Interviewer: The target is a histidine kinase from Bradymonadaceae, and the chain shown may be only one domain of it. Its sequence is: MNSMVGDLLNRKGRFVHSIDPGATVFDAISKMVDLSIGSLLVVDNTQALAGIITSTDYLKKVALQGRSSRTSFVIEIMNPDLVFINERFSIPRCLYLMTEHRVHYLPVLEDGELSGIISIGDCAREIAYDHDVTVQYFTDLIERRYPV
The binder is a nanobody, with residues numbered straight along the chain. The starting sequence is: QVQLQESGGGLVQAGGSLRLSCAASGRTKEIIAMGWFRQAPGKEREFVAAISRITGSTKYVDSVKGRFTISRDNSKNTVYLEMNSLKPEDTAVYYCGANDGGSSTPERPSDVDYWGQGTQVTVSS

Predicted structure:
């Protein structure tokens, strides 16, 4: 049986952690650390989806540039060029898109509405779940390298 | 399925303006982004502008920045290209394109899942 994004979301859950574009980068990284996740969707107060911010964005665009996370804002460093999928996408197609666009997270839309987000680690766990491999080993490796 | 219908092309003098429209029909809720490409005789189809249906993010090829403006009306499933200060080198068939997954600003023809039939824009000197 070939899993689709919808099946993965049913197992993982559909809640998506977000942050306002006007928040500080410090608030964004604090939230990522507190939740043990590597990204936040950027959503304004009208629920409009504006982009994604990752811990890598902080490292490359703030920390390594000698800037302060307390005076830098999410909108300044977020990636507004999102790559979207829907619930009928296959897991291999998602991995192809992540590789092609060099992204580790894909927001999921259903009928134009946000229905979840998946990571490269989520894809790896779904593959391991389907093929009865050593799930604990792959899960531990992936979570250390690609935190949700 | 998504169908795209362009309109608004025509003949205009250099320095003039045109407004292109592209209306989408069918499964329009699945559309991520729409945009414009153009193809002059003997040349490959090239990116002009795109706008995300979801985020409103826009992208333009450098040669049209400041002269062209892409906009959208999601309630009508329509995108517009306002073309000002037109030059003879803007002469081409303009194609509307859309994708139902992937980039929110599809810049390559291979990123496009659905194409319109094209509308001719001719800019006379």
């Amino acid at each position: 049986m070939n899993s689709m994004v919808g099946d993965l979301l049913n197992r993982k859950g559909r809640f998506v952690h977000s942050i306002d574009p006007g928040a500080t980068v410090f608030d964004a990284i604090s939230k990522m650390v507190d939740l043990s996740i590597g990204s936040l969707l950027v959503v304004d107060n009208t629920q409009a989806l504006a982009g994604i911010i990752t811990s890598t964005d902080y490292l490359k665009k703030v920390a390594l540039q000698g800037r302060s996370s307390r005076t830098s804002f999410v909108i300044e460093i977020m990636n507004p060029d999102l790559v979207f999928i829907n619930e009928r996408f296959s897991i291999p197609r998602c991995l192809y898109l992540m590789t092609e666009h060099r992204v580790h997270y894909l927001p999921v839309l259903e009928d134009g509405e946000l229905s979840g987000i998946i990571s490269i680690g989520d894809c790896a766990r779904e593959i391991a779940y389907d093929h009865d491999v050593t799930v604990q080993y792959f899960t531990d490796l992936i979570e250390r390298r690609y935190p949700v | 399925q998504v169908q795209l219908q362009e309109s608004g092309g025509g003949l205009v003098q250099a320095g003039g303006s045109l407004r292109l429209s592209c209306a989408a029909s069918g499964r329009t809720k699945e559309i991520i982004a729409m945009g414009w490409f153009r193809q002059a005789p003997g040349k490959e189809r090239e990116f002009v502008a795109a706008i995300s249906r979801i985020t409103g993010s826009t992208k333009y090829v450098d040669s049209v920045k400041g002269r062209f403006t892409i906009s959208r009306d999601n309630s009508k499933n329509t995108v517009y290209l306002e073309m000002n200060s037109l030059k003879p080198e803007d002469t081409a068939v303009y194609y509307c394109g859309a994708n139902d997954g992937g980039s929110s600003t599809p810049e390559r023809p291979s990123d496009v899942d659905y194409w319109g039939q094209g509308t001719q824009v001719t800019v006379s000197s």
Nothing here was tested at the bench: the structures, and every effect on binding, are a model's predictions.
I'm worried S to F at position 57 might wreck binding. Should I be?

Designer: No, it is predicted to enhance binding. Position 57 is in CDR2, the second binding loop. The binder's S57 only grazes the target's P80 and D81, while F57 packs against both. Nearby, the binder's T55 shifts its packing from the target's L49 to A50, and its side chain gains a hydrogen bond to the backbone of P80. A likely reason is size: a broad aromatic ring covers a proline far better than a serine can. F57 is carried forward, so this design becomes the parent.

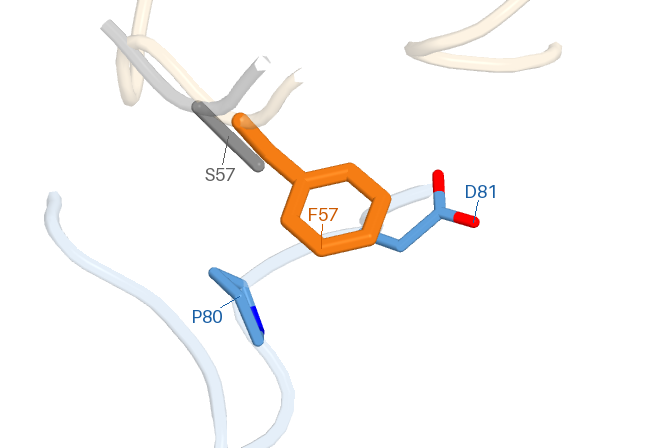
S57F in close-up, with the old serine in gray, the new phenylalanine in orange and the target's P80 and D81 in blue. Throughout, dashed lines are the polar contacts of just the one model drawn; a bond that most other predictions lack is treated as absent in the text.

Interviewer: The next design makes two edits to that parent: T to F at position 55, in CDR2, and G to V at position 102, in CDR3. I'm curious whether the pair leaves the target bound more firmly than the parent does.

Designer: Less firmly, and by a wide margin, according to the prediction. In the parent, T55 packs on the target's A50 and holds the backbone of P80 through its side chain, while G102 pairs backbone to backbone with the target's F84. With both edits in, the model can't settle on how the binder sits, so there are no new contacts to trust. Both replacements are bulkier and greasier than what they replace, which may be the trouble, but the design can't say which one does the damage. The parent stays.

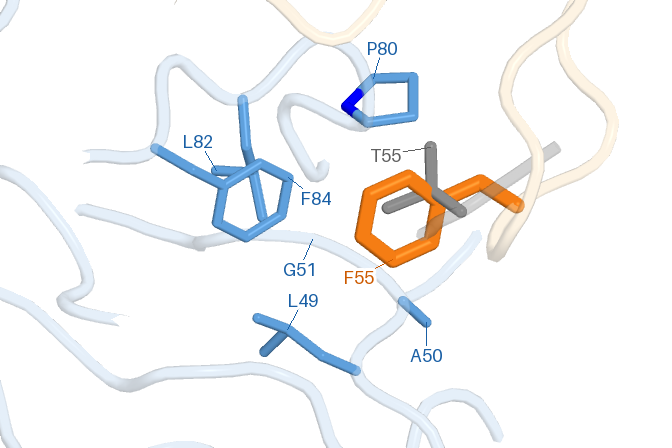
T55F in close-up, with the target's L49, A50, G51, P80, L82 and F84.

Interviewer: Is S to L at position 103 an upgrade?

Designer: No, a predicted downgrade. S103 is in CDR3, lightly touching the target's D81, L82, V83 and H101. L103 packs on H101 instead, so it gains a contact and still loses ground. My inference is polarity: a greasy side chain is a poor companion for a charged aspartate and a polar histidine. The parent keeps its serine.

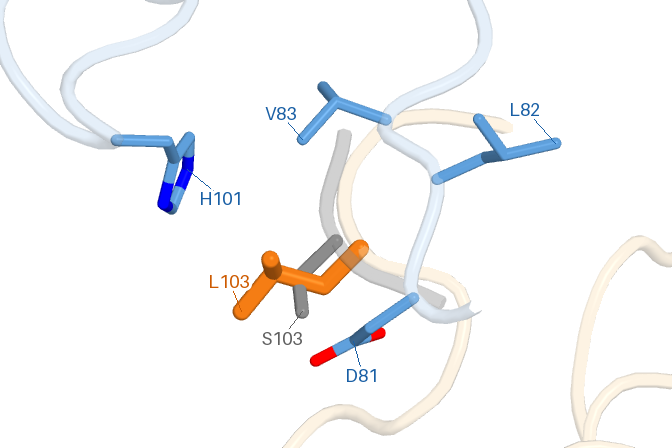
S103L in close-up, beside the target's D81, L82, V83 and H101.

Interviewer: I'm worried I to N at position 32 might wreck binding. Should I be?

Designer: Yes, binding is predicted to worsen, though not to collapse. I32 is in CDR1 and packs on the target's F84. N32 still packs there, so the contact survives on paper. What changes is its character: a polar amide is probably a weaker partner for an aromatic ring than a greasy isoleucine. The parent is unchanged.

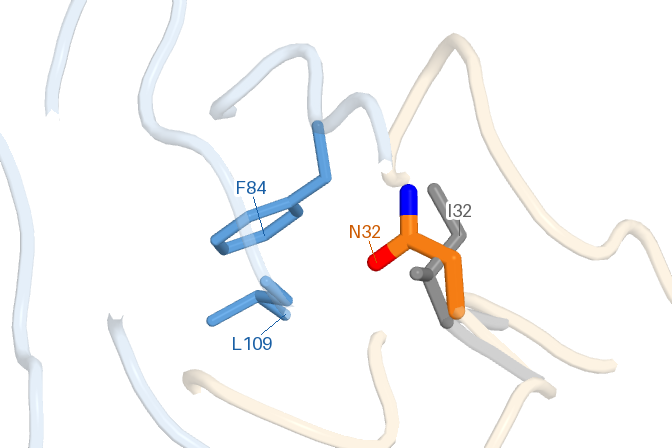
I32N in close-up, with the target's F84 and L109.

Interviewer: Here is another pair: T to I at position 55 and S to H at position 103. Does it leave the target bound more firmly than the parent does?

Designer: No, far less firmly, by the model's reckoning. Yet the contacts look busy. I55 packs on the target's L49, A50, P80 and L82, and H103 both packs on and hydrogen-bonds to the target's H101. What disappears is T55's side-chain hydrogen bond to the backbone of P80. Isoleucine can't make that bond, which may be part of the cost, but the two edits came together and the blame can't be divided. The parent stands.

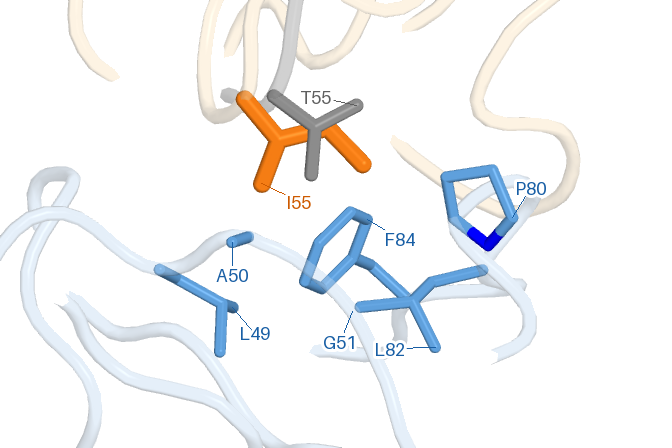
T55I in close-up, with the target's L49, A50, G51, P80, L82 and F84.

Interviewer: Is S to T at position 103 an upgrade?

Designer: More of a sidegrade: predicted binding is about the same. T103 lightly touches the same four target residues as S103 did, D81, L82, V83 and H101. That makes sense if this spot wants something small and polar, since threonine is serine plus one methyl group. With no gain to bank, the parent keeps S103.

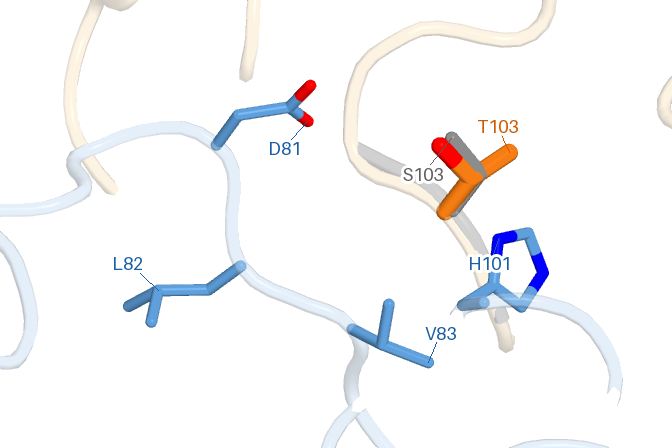
S103T in close-up, with the target's D81, L82, V83 and H101.

Interviewer: I'm worried R to F at position 27 might wreck binding. Should I be?

Designer: No, the prediction has it leaving binding alone. Position 27 is in CDR1, and neither the arginine nor the phenylalanine holds a steady contact with the target. Swapping a charged side chain for an aromatic one probably matters little where neither has a firm partner. The binder's own D111 does end up near the target's E100, two like charges, but with no visible penalty overall. The parent carries on with R27.

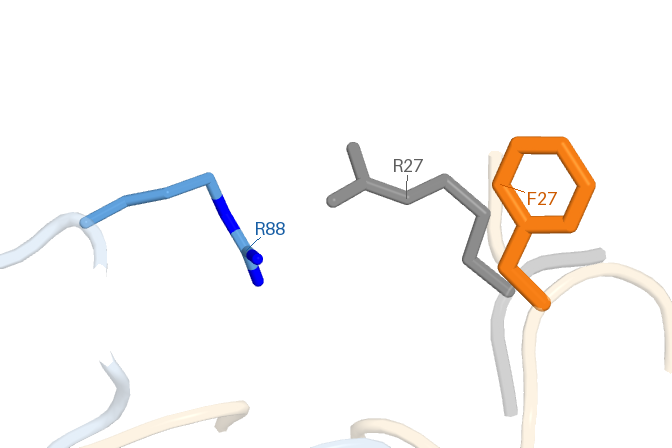
R27F in close-up, with the target's R88.

Interviewer: Back to position 57. Does F to N there leave the target bound more firmly than the parent does?

Designer: About as firmly, the model suggests. F57 packs on the target's P80 and D81; N57 gives that up for a hydrogen bond to D81. Around it, T55 loses its contacts with A50 and P80, and the binder's T105 loses a hydrogen bond to D81, while S104 gains packing on F84. My reading is that a polar group facing an aspartate can roughly repay the lost ring. The parent keeps F57.

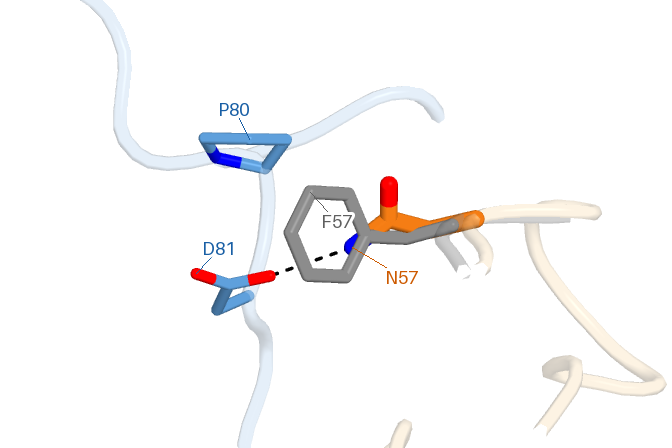
F57N in close-up, with the target's P80 and D81.

Interviewer: Is the combination of F to V at position 57 and S to L at position 104 an upgrade?

Designer: No, a severe downgrade in the predictions. V57 has no steady contact with the target. S104, in CDR3, had been tied to the target's L82 twice, backbone to backbone and through its side chain; L104 has neither bond and packs on F84 instead. T55's contacts with A50 and P80 go too, as does T105's bond to D81. Leucine has no polar group to replace serine's side-chain bond, a plausible part of the loss, but V57 changed at the same time. The parent is kept.

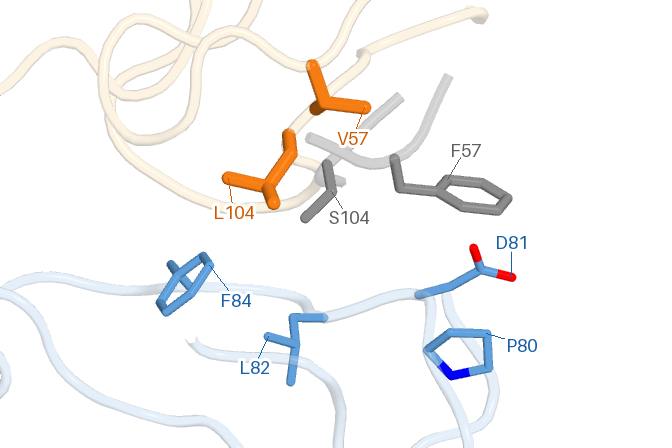
S104L and F57V in close-up, with the target's P80, D81, L82 and F84.

Interviewer: I'm worried G to Y at position 102 might wreck binding. Should I be?

Designer: Yes, it is predicted to weaken binding. This time the position is changed on its own. G102 pairs backbone to backbone with the target's F84. Y102 loses that pairing and packs on the target's F89 and L97. Elsewhere, the salt bridge between the binder's R108 and the target's E100 is gone. The likely reason is bulk: a large side chain where there was none seems to cost more than its new packing returns. G102 stays in the parent.

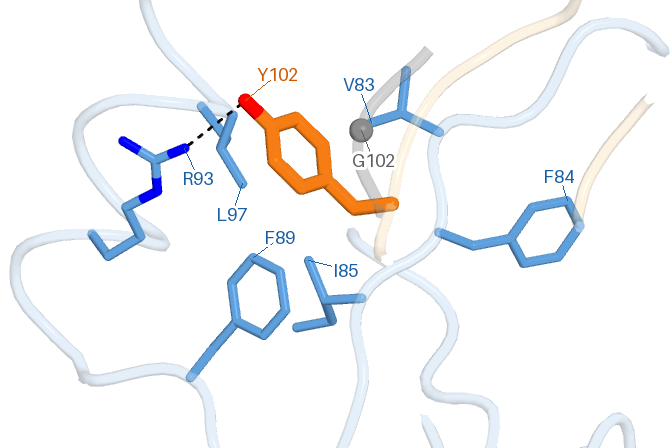
G102Y in close-up, with the target's V83, F84, I85, F89, R93 and L97.

Interviewer: Next, E to S at position 30 and D to E at position 111, both in the binder. Does the pair leave the target bound more firmly than the parent does?

Designer: Yes, more firmly, as modelled. E30, in CDR1, has a salt bridge with the target's R88 but also sits close to two target acids, E110 and D111. S30 has no steady contact at all. In CDR3, the binder's D111 had no steady contact, and E111 just brushes the target's H101. Taking a negative charge away from two others may outweigh losing the salt bridge. Still, the edits came as a pair, so neither can claim the gain. Both go forward in a new parent.

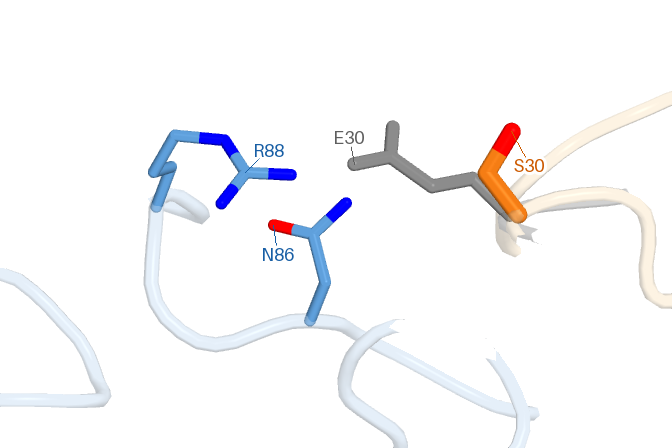
E30S in close-up, with the target's N86 and R88.

Interviewer: Is A to G at position 33 an upgrade?

Designer: Yes, a predicted upgrade, and a puzzling one. Position 33 is in CDR1, and neither alanine nor glycine touches the target steadily. The one change nearby is that the binder's S104 now packs on the target's F84. That isn't enough to explain the result, so I'd leave the cause open. G33 is carried forward, and this design is the parent from here.

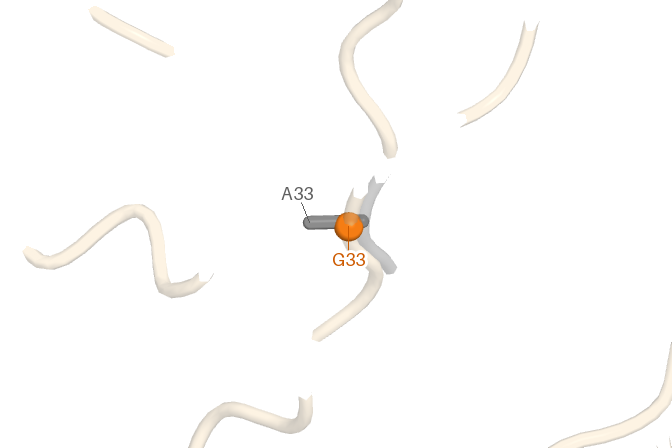
A33G in close-up, where no target residue lies close enough to be drawn.

Interviewer: I'm worried that T to E at position 55 together with G to E at position 102 might wreck binding. Should I be?

Designer: Yes, binding is predicted to worsen drastically. The parent's T55 packs on the target's A50 and L82 and bonds to the backbone of P80, and G102 has its backbone pairing with F84. With two glutamates, the model again finds no placement it trusts, so the new contacts can't be read. Two added negative charges, in a region that includes the target's D81, are a reasonable suspect, though the edits can't be told apart. The parent remains.

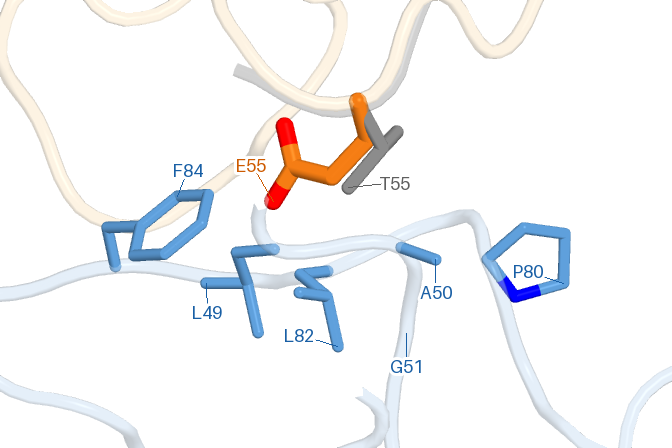
T55E in close-up, laid onto the earlier design's pose, with the target's L49, A50, G51, P80, L82 and F84.

Interviewer: Does F to S at position 57 leave the target bound more firmly than the parent does?

Designer: No, less firmly, the model predicts. F57 packs on the target's P80 and D81, while S57 keeps only P80, and T55 loses its packing on L82. Serine is probably just too small to cover this patch, which agrees with the first design, where the swap ran the other way. The parent keeps F57.

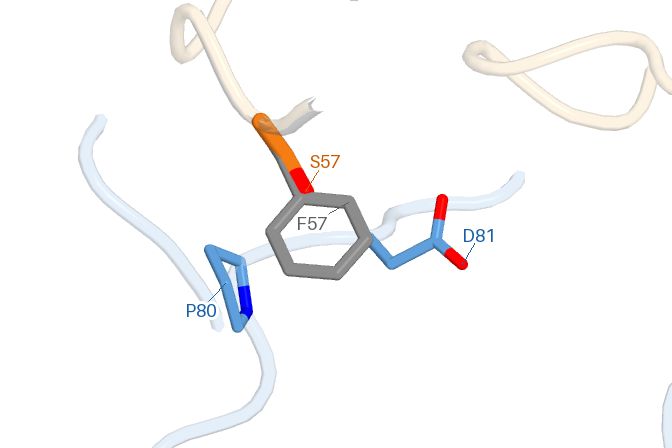
F57S in close-up, with the target's P80 and D81.

Interviewer: Is S to N at position 30 an upgrade?

Designer: More of a sidegrade, with predicted binding about level. S30 only brushes the target's D111, whereas N30's side chain hydrogen-bonds to the backbone of D111. One extra bond at this spot apparently adds little, perhaps because a polar side chain gives up contact with water to make it. The parent keeps S30.

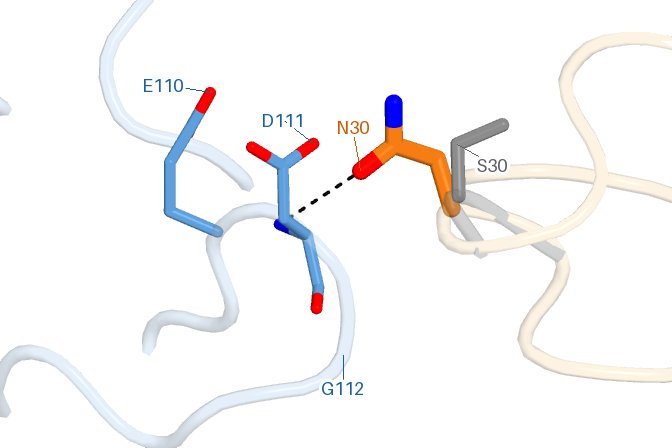
S30N in close-up, with the target's E110, D111 and G112.

Interviewer: I'm worried K to R at position 59 with S to Y at position 104 might wreck binding. Should I be?

Designer: Yes, a large loss is predicted. R59, in CDR2, keeps the salt bridge K59 had with the target's D81. At position 104 much more changes: S104's two hydrogen bonds to L82 and its packing on F84 all go, and Y104 packs on D81 and L82. Tyrosine's bulk is the likelier culprit, since the charge at 59 is preserved, but no design here tests either edit alone. The parent holds.

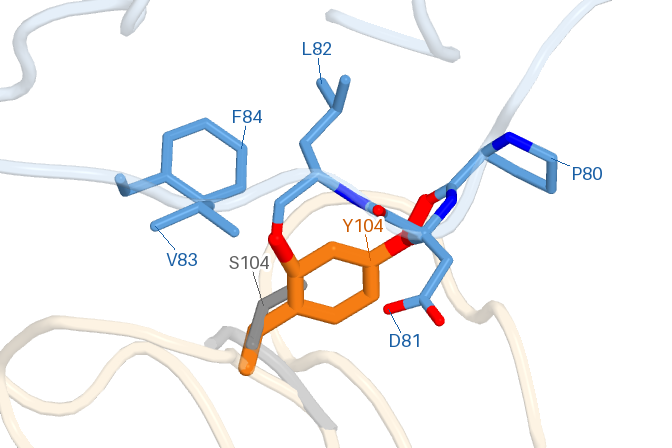
S104Y in close-up, with the target's P80, D81, L82, V83 and F84.

Interviewer: And F to Q at position 57 with T to N at position 105: does that leave the target bound more firmly than the parent does?

Designer: No, far less firmly in the prediction. Q57 packs on the target's P80 and hydrogen-bonds to D81, but N105, in CDR3, has no steady contact where T105 had bonded to D81. T55 also loses its bond to P80 and its packing on L82, and S104's side chain lets go of the L82 backbone. One new polar contact seems a poor trade for several lost ones, though the two edits can't be separated. The parent is unchanged.

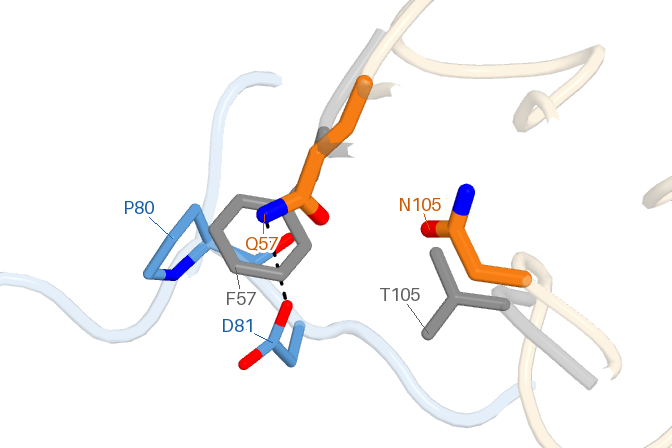
F57Q and T105N in close-up, with the target's P80 and D81.

Interviewer: So which design comes out on top?

Designer: The parent that took on G33. It carries S57F, E30S, D111E and A33G, and its predicted binding is far better than the start's. Its sequence is: QVQLQESGGGLVQAGGSLRLSCAASGRTKSIIGMGWFRQAPGKEREFVAAISRITGFTKYVDSVKGRFTISRDNSKNTVYLEMNSLKPEDTAVYYCGANDGGSSTPERPSEVDYWGQGTQVTVSS

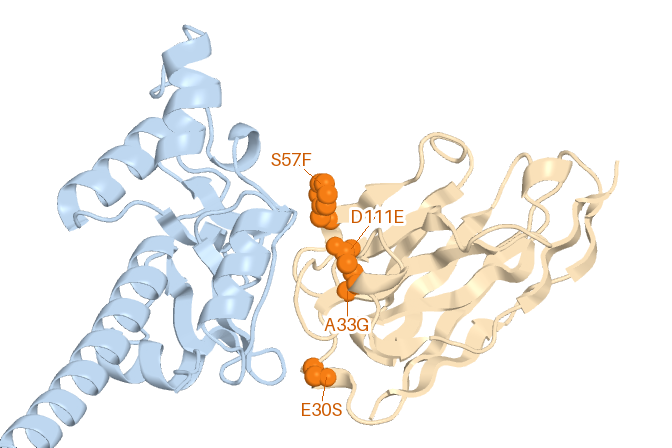
The whole final complex, with the target in pale blue, the binder in pale orange and the side chains that differ from the start as orange spheres.

Interviewer: What does this target want from a binder?

Designer: The predictions favor a CDR2 that covers the target's P80 and D81. At 57, a broad aromatic does that well and asparagine roughly matches it, while serine is too small. K59 adds a positive charge against D81. At 55, threonine packs and bonds to P80's backbone; phenylalanine, isoleucine and glutamate all went with large losses, though always alongside another edit.

In CDR3, keep G102, whose backbone pairs with F84: tyrosine is worse by itself, and valine and glutamate fared badly in pairs. S104 is tied to L82, and both leucine and tyrosine came with heavy losses, again in pairs. Position 103 suits a small polar residue, serine or threonine, rather than leucine. T105 bonds to D81 and R108 forms a salt bridge with E100, so both look worth keeping.

In CDR1, a greasy residue at 32 suits F84 better than asparagine does. At 30, an uncharged polar residue looks safer than an acid near the target's E110 and D111, with the caution that the acid was removed alongside another edit. Glycine at 33 is favored without a clear reason.

Above all, avoid bulk where the backbone does the binding, and don't judge an edit by its new contacts alone: several designs here gained packing and were still predicted to bind worse.